An arginine on a strand of the target, a beta-lactamase from Pseudomonas, stood out at this site: the starting nanobody met it with hydrogen bonds from both its framework and CDR3, and laid a leucine against it.

Target sequence: MDLPVRVNGKARIDYTQDTLFGPMAKHVECQVSLQQQPGWTVLKVFQPLPDDLHAAHTVVFALEGRRTSAIVKDRQRLSDHSLRLELETQ

Starting nanobody: QVQLVESGGGLAKPGGSLRLSCVATGTDIKNYILGWYRQAPGKDRELVAEINLGRSPIYADSVKGRFTISRDDAKNAVYLQMSDLKSEDTAVYYCNILNMFGRNRNGRLPDYWGQGTRVTVSS

In silico complex, binder last:
């Protein structure tokens, strides 16, 4: 009987992406909404956000003093232009 | 093999200061996310401070304005300056580094932890 947990706030996101020079790390500060339930974690990132965040391979961010580190499993740009990232957390 | 060695813990009185150090060997910390965590008896380990890859620090609300995290890439070290110590700061403090570029054989991002250094704040 686990209910979804939602945490909203401004987060500094470290993320990686593949480039012609190998994987590269970048960082951005964005307004986010984190939703968690058993087996399912989603980070919604609101505009403004960098275009290359869509291609992120891994993300690390902190909300309310808790670090989340995760592999991005799926990504979807939403109709309000926010970015939905489905995460496998560790 | 990556190792992290913390030092600088000990006994302090309320209002006092301590400086924790964490020296890494076996890897270069420049591309890691660096952090200090603490665990008080009977409580979960919690984030105290972190320097992300953007090099800006993040602090737990309970330590903002009192603690400062810093790094020295030349010494391969991360530090936590603790000021205005309170009894609730009593805990074992752990250094952590996280490699965002690698994966362990089980698919997880490698992170490394020190053994911890004890901080006790009491009258």
């Amino acid at each position: 009987m686990d209910l979804p947990v939602r945490v909203n706030g401004k987060a500094r996101i470290d993320y990686t992406q593949d480039t012609l020079f190998g994987p590269m790390a970048k960082h951005v500060e964005c307004q986010v909404s984190l939703q968690q339930q058993p087996g399912w974690t989603v980070l919604k990132v609101f505009q403004p956000l960098p275009d290359d965040l869509h291609a992120a391979h891994t993300v690390v961010f902190a909300l309310e003093g808790r670090r989340t580190s995760a592999i991005v499993k799926d990504r979807q740009r939403l109709s309000d232009h926010s970015l939905r990232l489905e995460l496998e957390t560790q | 093999q990556v190792q992290l060695v913390e030092s600088g813990g000990g006994l302090a009185k309320p209002g006092g200061s301590l400086r924790l150090s964490c020296v890494a060997t076996g890897t270069d910390i420049k591309n890691y996310i660096l952090g200090w965590y603490r665990q008080a008896p009977g409580k979960d380990r919690e984030l105290v401070a972190e320097i992300n890859l953007g090099r800006s620090p993040i602090y737990a609300d309970s330590v903002k304005g009192r603690f400062t995290i810093s790094r020295d890439d030349a010494k391969n070290a991360v530090y936590l300056q603790m000021s205005d110590l309170k009894s609730e700061d009593t805990a074992v403090y752990y250094c952590n580094i996280l490699n965002m570029f690698g994966r362990n054989r089980n698919g997880r991002l490698p992170d490394y932890w020190g053994q911890g250094t004890r901080v006790t704040v009491s009258s």

All structures and binding effects here were computed rather than measured, and may be mistaken. Numbering runs sequentially along each chain, without an antibody scheme.

That arginine was R67, and its binder partners were Y37, N96 and L98. The binder's CDR2 lay against the target's R12 and D14, while CDR3 stretched across a largely uncharged surface, including T16, P23, A25 and V60, to the target's terminal Q90. Every replacement was made in the binder, on the best design so far.

The first variant combined S56A in CDR2 with M100L in CDR3 and gave a predicted loss of binding. S56 had made a backbone hydrogen bond with the target's R12, and M100 had rested on the target's D14, Y15, T16, V59 and V60. The variant could not be placed reliably on the target, and neither replacement could be blamed alone.

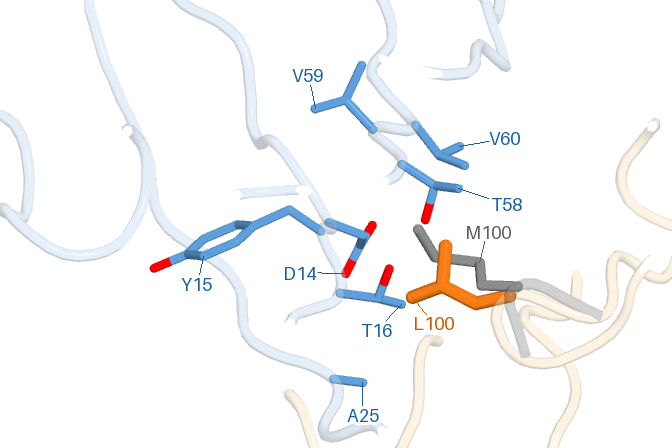
M100L beside target D14, Y15, T16 and V60, with the old side chain gray, the new one orange and target residues blue. Only one of the repeated predictions is pictured each time, with dashes for its possible hydrogen bonds; the text counts only contacts that most of the models share.

F101V with L109Y, both in CDR3, was predicted to impair binding. F101 had covered the target's T16, P23, M24 and A25, while L109 had lain against its T58, I71 and Q90. No dependable model of the complex emerged. Valine may have been too short for the first patch, or tyrosine too bulky for the second.

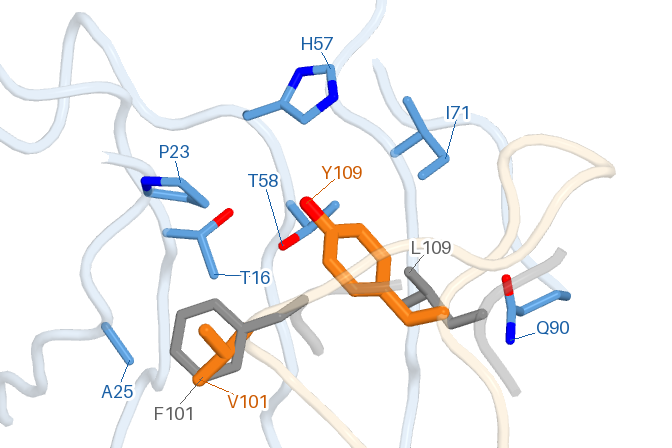
L109Y and F101V overlaid on the earlier pose, with target T16, P23, A25, T58, I71 and Q90.

Pairing L53F in CDR2 with M100K brought a predicted loss. L53 had only grazed the target's A25 and H27, whereas M100 sat well within the interface. Burying lysine's charge near the target's valines could have been costly, although the new arrangement was uncertain and the added ring may also have mattered.

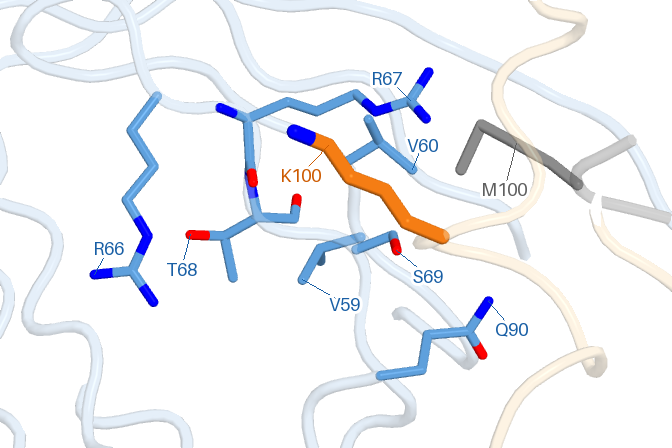
M100K overlaid on the earlier pose, near target V59, V60 and R67.

E50D in CDR2 with M100N left predicted binding about the same, and neither was kept. The shorter D50 gave up a marginal contact with the target's R67, and the small, polar N100 only skimmed the surface methionine had covered. The binder's S56 lost its bond to the target's R12, but the binder's R55 gained a salt bridge with the target's D14, perhaps offsetting these losses.

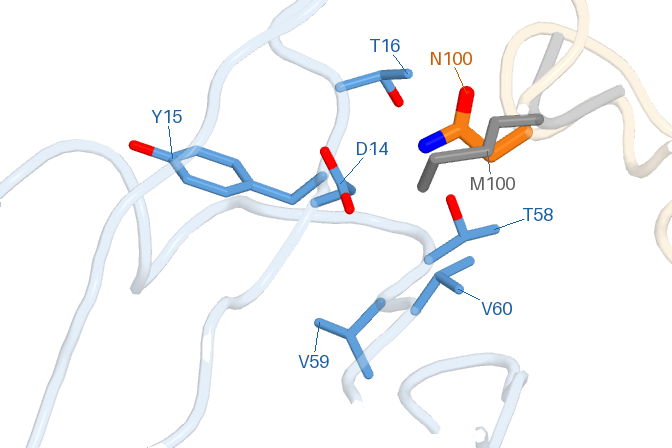
M100N with target D14, Y15, T16, T58 and V60.

A variant carrying E50R and S56A was predicted to bind less well, and its position on the target was unresolved. E50 had been near the target's R67, so reversing its charge plausibly caused repulsion. However, S56A again altered a residue bonded to the target's R12, and the effects could not be separated.

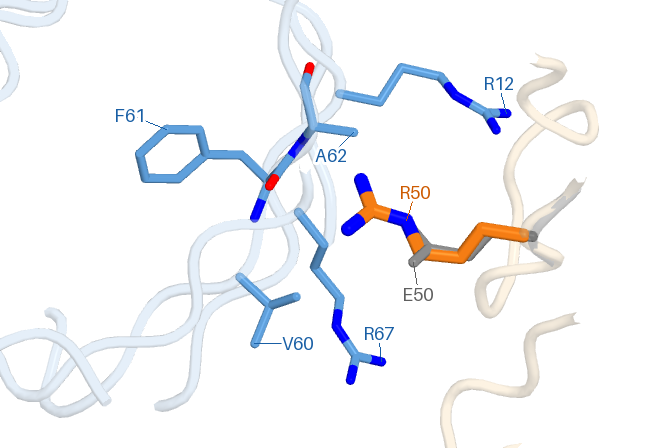
E50R overlaid on the earlier pose, with target R12, V60 and R67.

The CDR3 replacements N96A and R103Y produced a predicted loss. Alanine could not supply the side-chain hydrogen bonding that asparagine offered the target's R67, and tyrosine put a rigid ring where a flexible arginine had leaned on the target's I71. Either might have hurt, but the model was too uncertain to show new contacts.

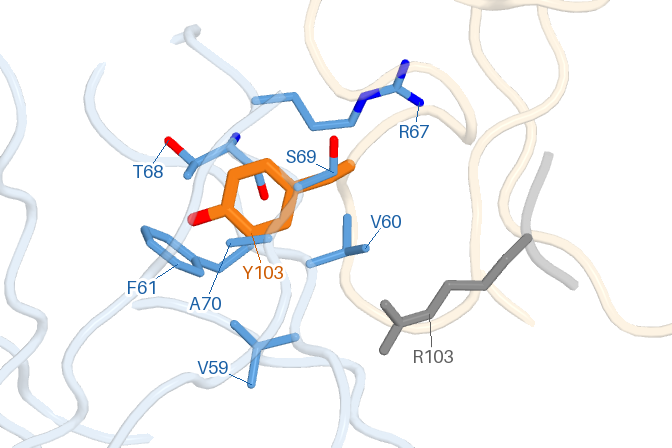
R103Y overlaid on the earlier pose, near target V60, R67 and S69.

F101H together with R108Y in CDR3 was predicted to weaken binding. Histidine offered a more polar ring to the target's P23, M24 and A25, and tyrosine replaced an arginine that had rested on the target's Q90. A poorer match to the nonpolar patch was one possible cause, with no trustworthy structure to check it against.

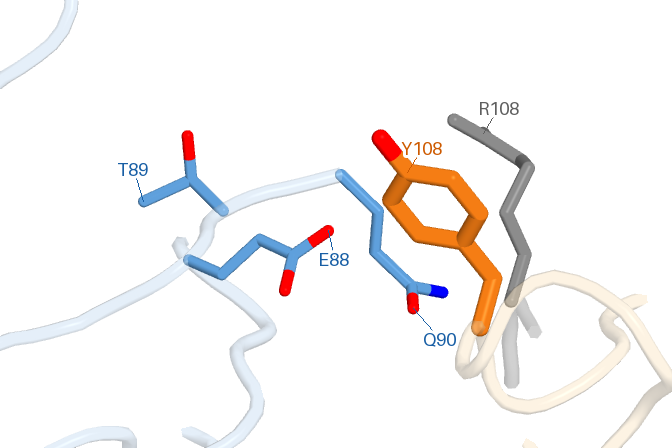
R108Y overlaid on the earlier pose, beside target E88, T89 and Q90.

F101P, made alone, gave a predicted loss and no well-defined complex. Proline restricts the backbone and lacks an amide hydrogen, so it may have distorted CDR3. It also had little reach toward the target surface from T16 to A25 that phenylalanine had covered.

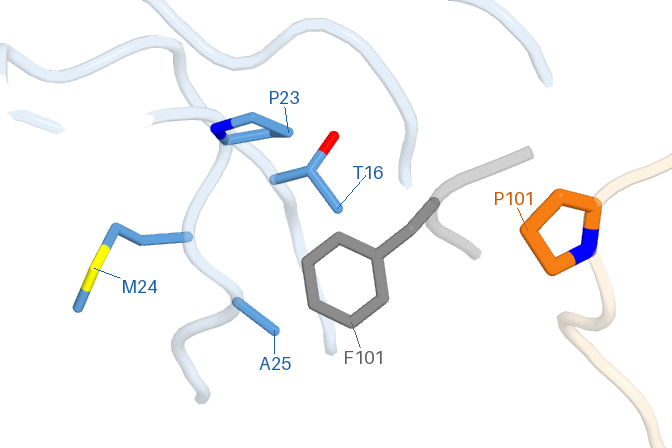
F101P overlaid on the earlier pose, with target T16, P23, M24 and A25.

F101L with D111E in CDR3 gave a predicted gain and became the best design so far. L101 no longer lay on the target's T16 but still covered its P23, M24 and A25, so those contacts did not require an aromatic ring. D111 had scarcely reached the target's R67, whereas E111, longer by one methylene, formed a salt bridge with it. The binder's unchanged E50 also gained a salt bridge to that arginine. Better charge pairing was a plausible explanation, but the replacements arrived together, and both were carried forward.

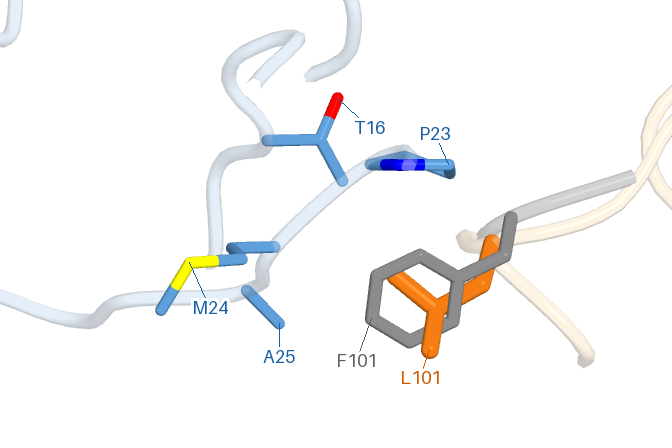
F101L with target T16, P23, M24 and A25.

On this background, M100L alone brought a large predicted gain and was kept. Methionine had touched the target's D14, Y15, T16, T58 and V60. Leucine settled only against T16, and the binder's L109 also lost contact with the target's T58, so the contacts did not explain the gain. Leucine's lower flexibility may have helped the loop hold its shape. The same replacement had been part of a predicted loss alongside S56A, which suggested that either its companion or the earlier background had masked its value.

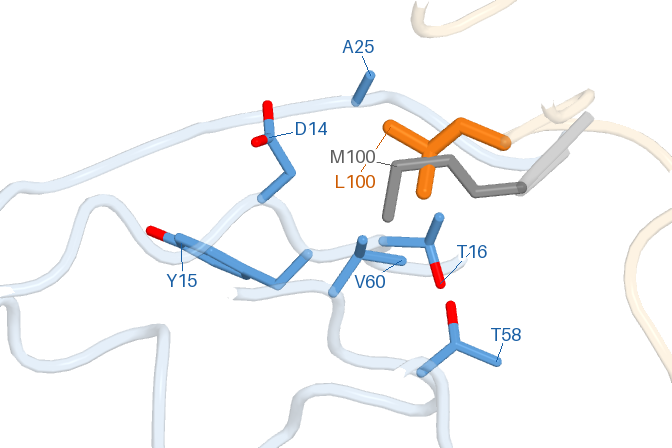
M100L with target D14, Y15, T16, T58 and V60.

L53S made no appreciable difference to predicted binding and was not retained. Leucine had merely brushed the target's A25, and serine made no consistent contact, while the binder's L100 picked up contact with the target's D14. Tolerance of a small polar residue suggested that position 53 contributed little to the interface.

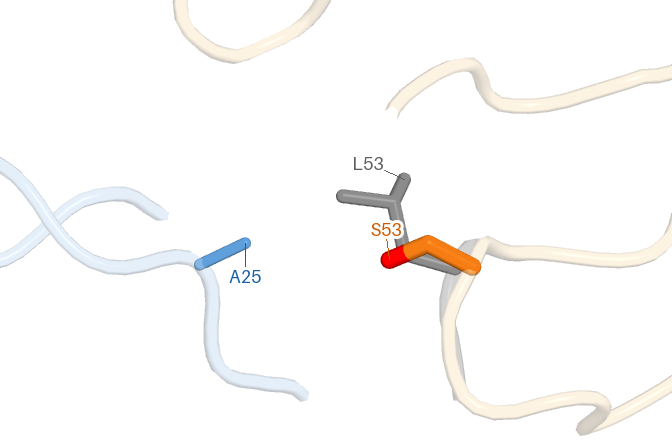
L53S beside target A25.

Combining L101Y with R108T caused a large predicted loss and left the binding geometry in doubt. L101 had fitted against the target's P23 and A25, where tyrosine's extra length and hydroxyl may have been hard to accommodate. Equally, threonine may have been too short to take over R108's contact with the target's Q90.

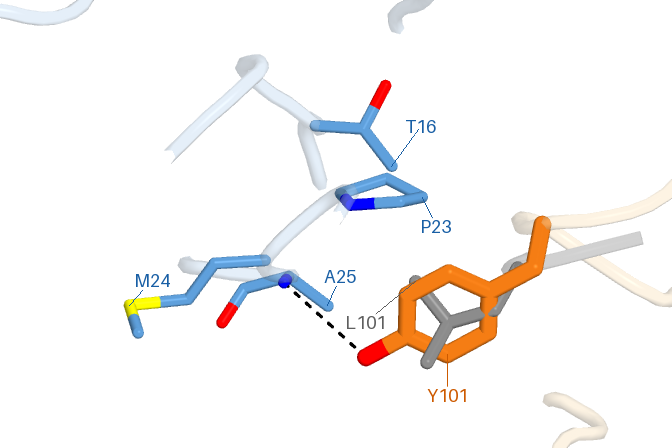
L101Y with target T16, P23, M24 and A25.

L109F by itself was predicted to impair binding severely. Leucine had nestled against the target's Q90 and shared a backbone hydrogen bond with it. Phenylalanine is also hydrophobic, but its broad ring may have pushed the loop out of that alignment, although no reliable placement was obtained. The earlier variant containing L109Y was consistent with this reading.

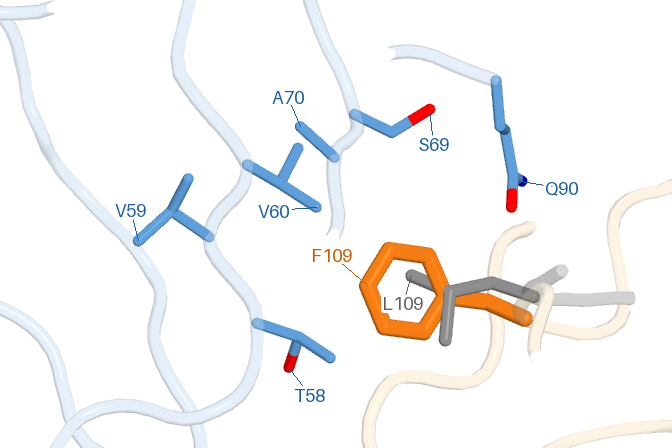
L109F with target T58, V60, S69 and Q90.

E50L with L98F led to a large predicted loss, with no credible bound arrangement. E50 had by now formed salt bridges with the target's R12 and R67, despite lying near the like charge of its D14, and leucine could make neither. L98F added bulk where leucine had fitted against the target's V60 and R67. Lost charge pairing, crowding or both could have been responsible.

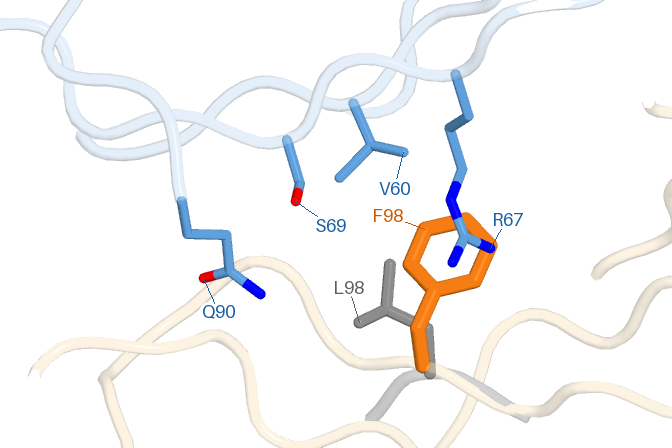
L98F overlaid on the earlier pose, with target V60, R67, S69 and Q90.

L53F and L98E together were predicted to impair binding greatly. L53 had only light contact with the target's A25, whereas L98 lay on its V60 and R67. Glutamate might seem a natural partner for arginine, but here it would also have put a charge against valine. That explanation remained tentative, because the complex was poorly defined and L53F was never tested alone.

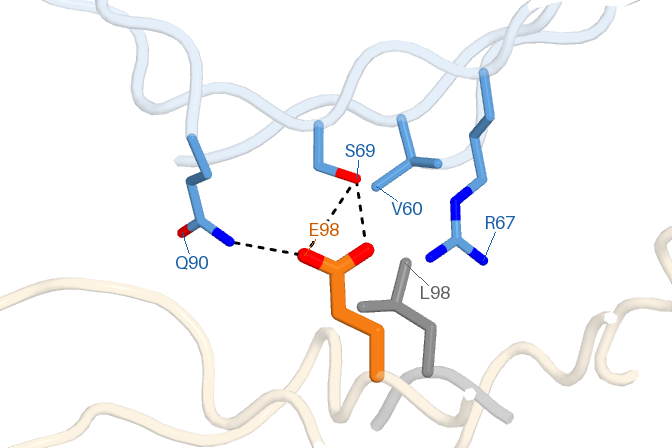
L98E with target V60, R67, S69 and Q90.

The single replacement E111Q resulted in a large predicted loss. Glutamine kept glutamate's length without its charge, and the salt bridge to the target's R67 became a hydrogen bond. The binder's Y37 gained packing against that arginine, while its N52 lost contact with the target's R12. So close a comparison suggested that the negative charge itself mattered at position 111.

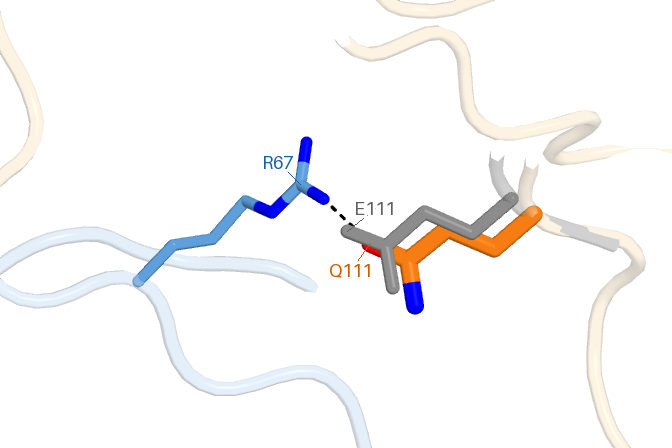
E111Q beside target R67.

The best design overall carried M100L, F101L and D111E. It showed a large predicted gain over the starting nanobody, and its interface was modelled with confidence.

Final nanobody: QVQLVESGGGLAKPGGSLRLSCVATGTDIKNYILGWYRQAPGKDRELVAEINLGRSPIYADSVKGRFTISRDDAKNAVYLQMSDLKSEDTAVYYCNILNLLGRNRNGRLPEYWGQGTRVTVSS

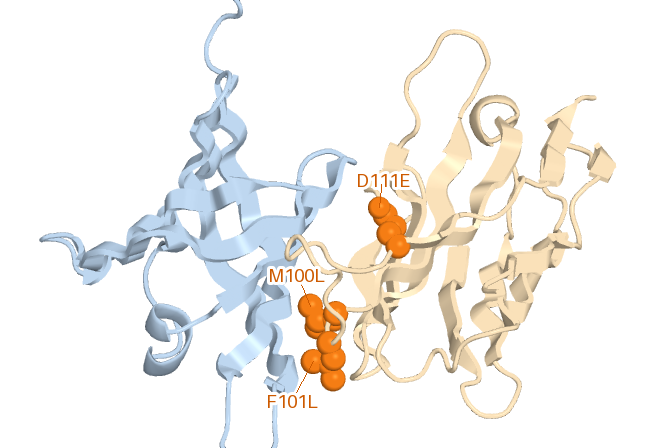
The final complex, with the target pale blue, the binder pale orange and the side chains changed by M100L, F101L and D111E as orange spheres.

Against this target, the predictions favored a binder that surrounded R67 with complementary side chains: glutamates at 111 and 50 for salt bridges, Y37 and N96 for hydrogen bonds, and L98 for nonpolar packing that extended to the target's V60. The evidence for charge was clearest at 111. In CDR2, E50, N52, S56 and I58 engaged the target's R12, and N52 also hydrogen bonded to the target's D14 and H27.

Along CDR3, the predictions favored medium-sized aliphatic side chains, with leucine at 100 against the target's T16, at 101 against its P23 and A25, and at 109, beside the binder's R108, against its Q90. They disfavored removing the charge at 111, proline at 101 and phenylalanine at 109. Less certainly, since these came only in pairs, they also argued against losing the acid at 50, adding bulk or charge at 98, and replacing S56, N96 or R108.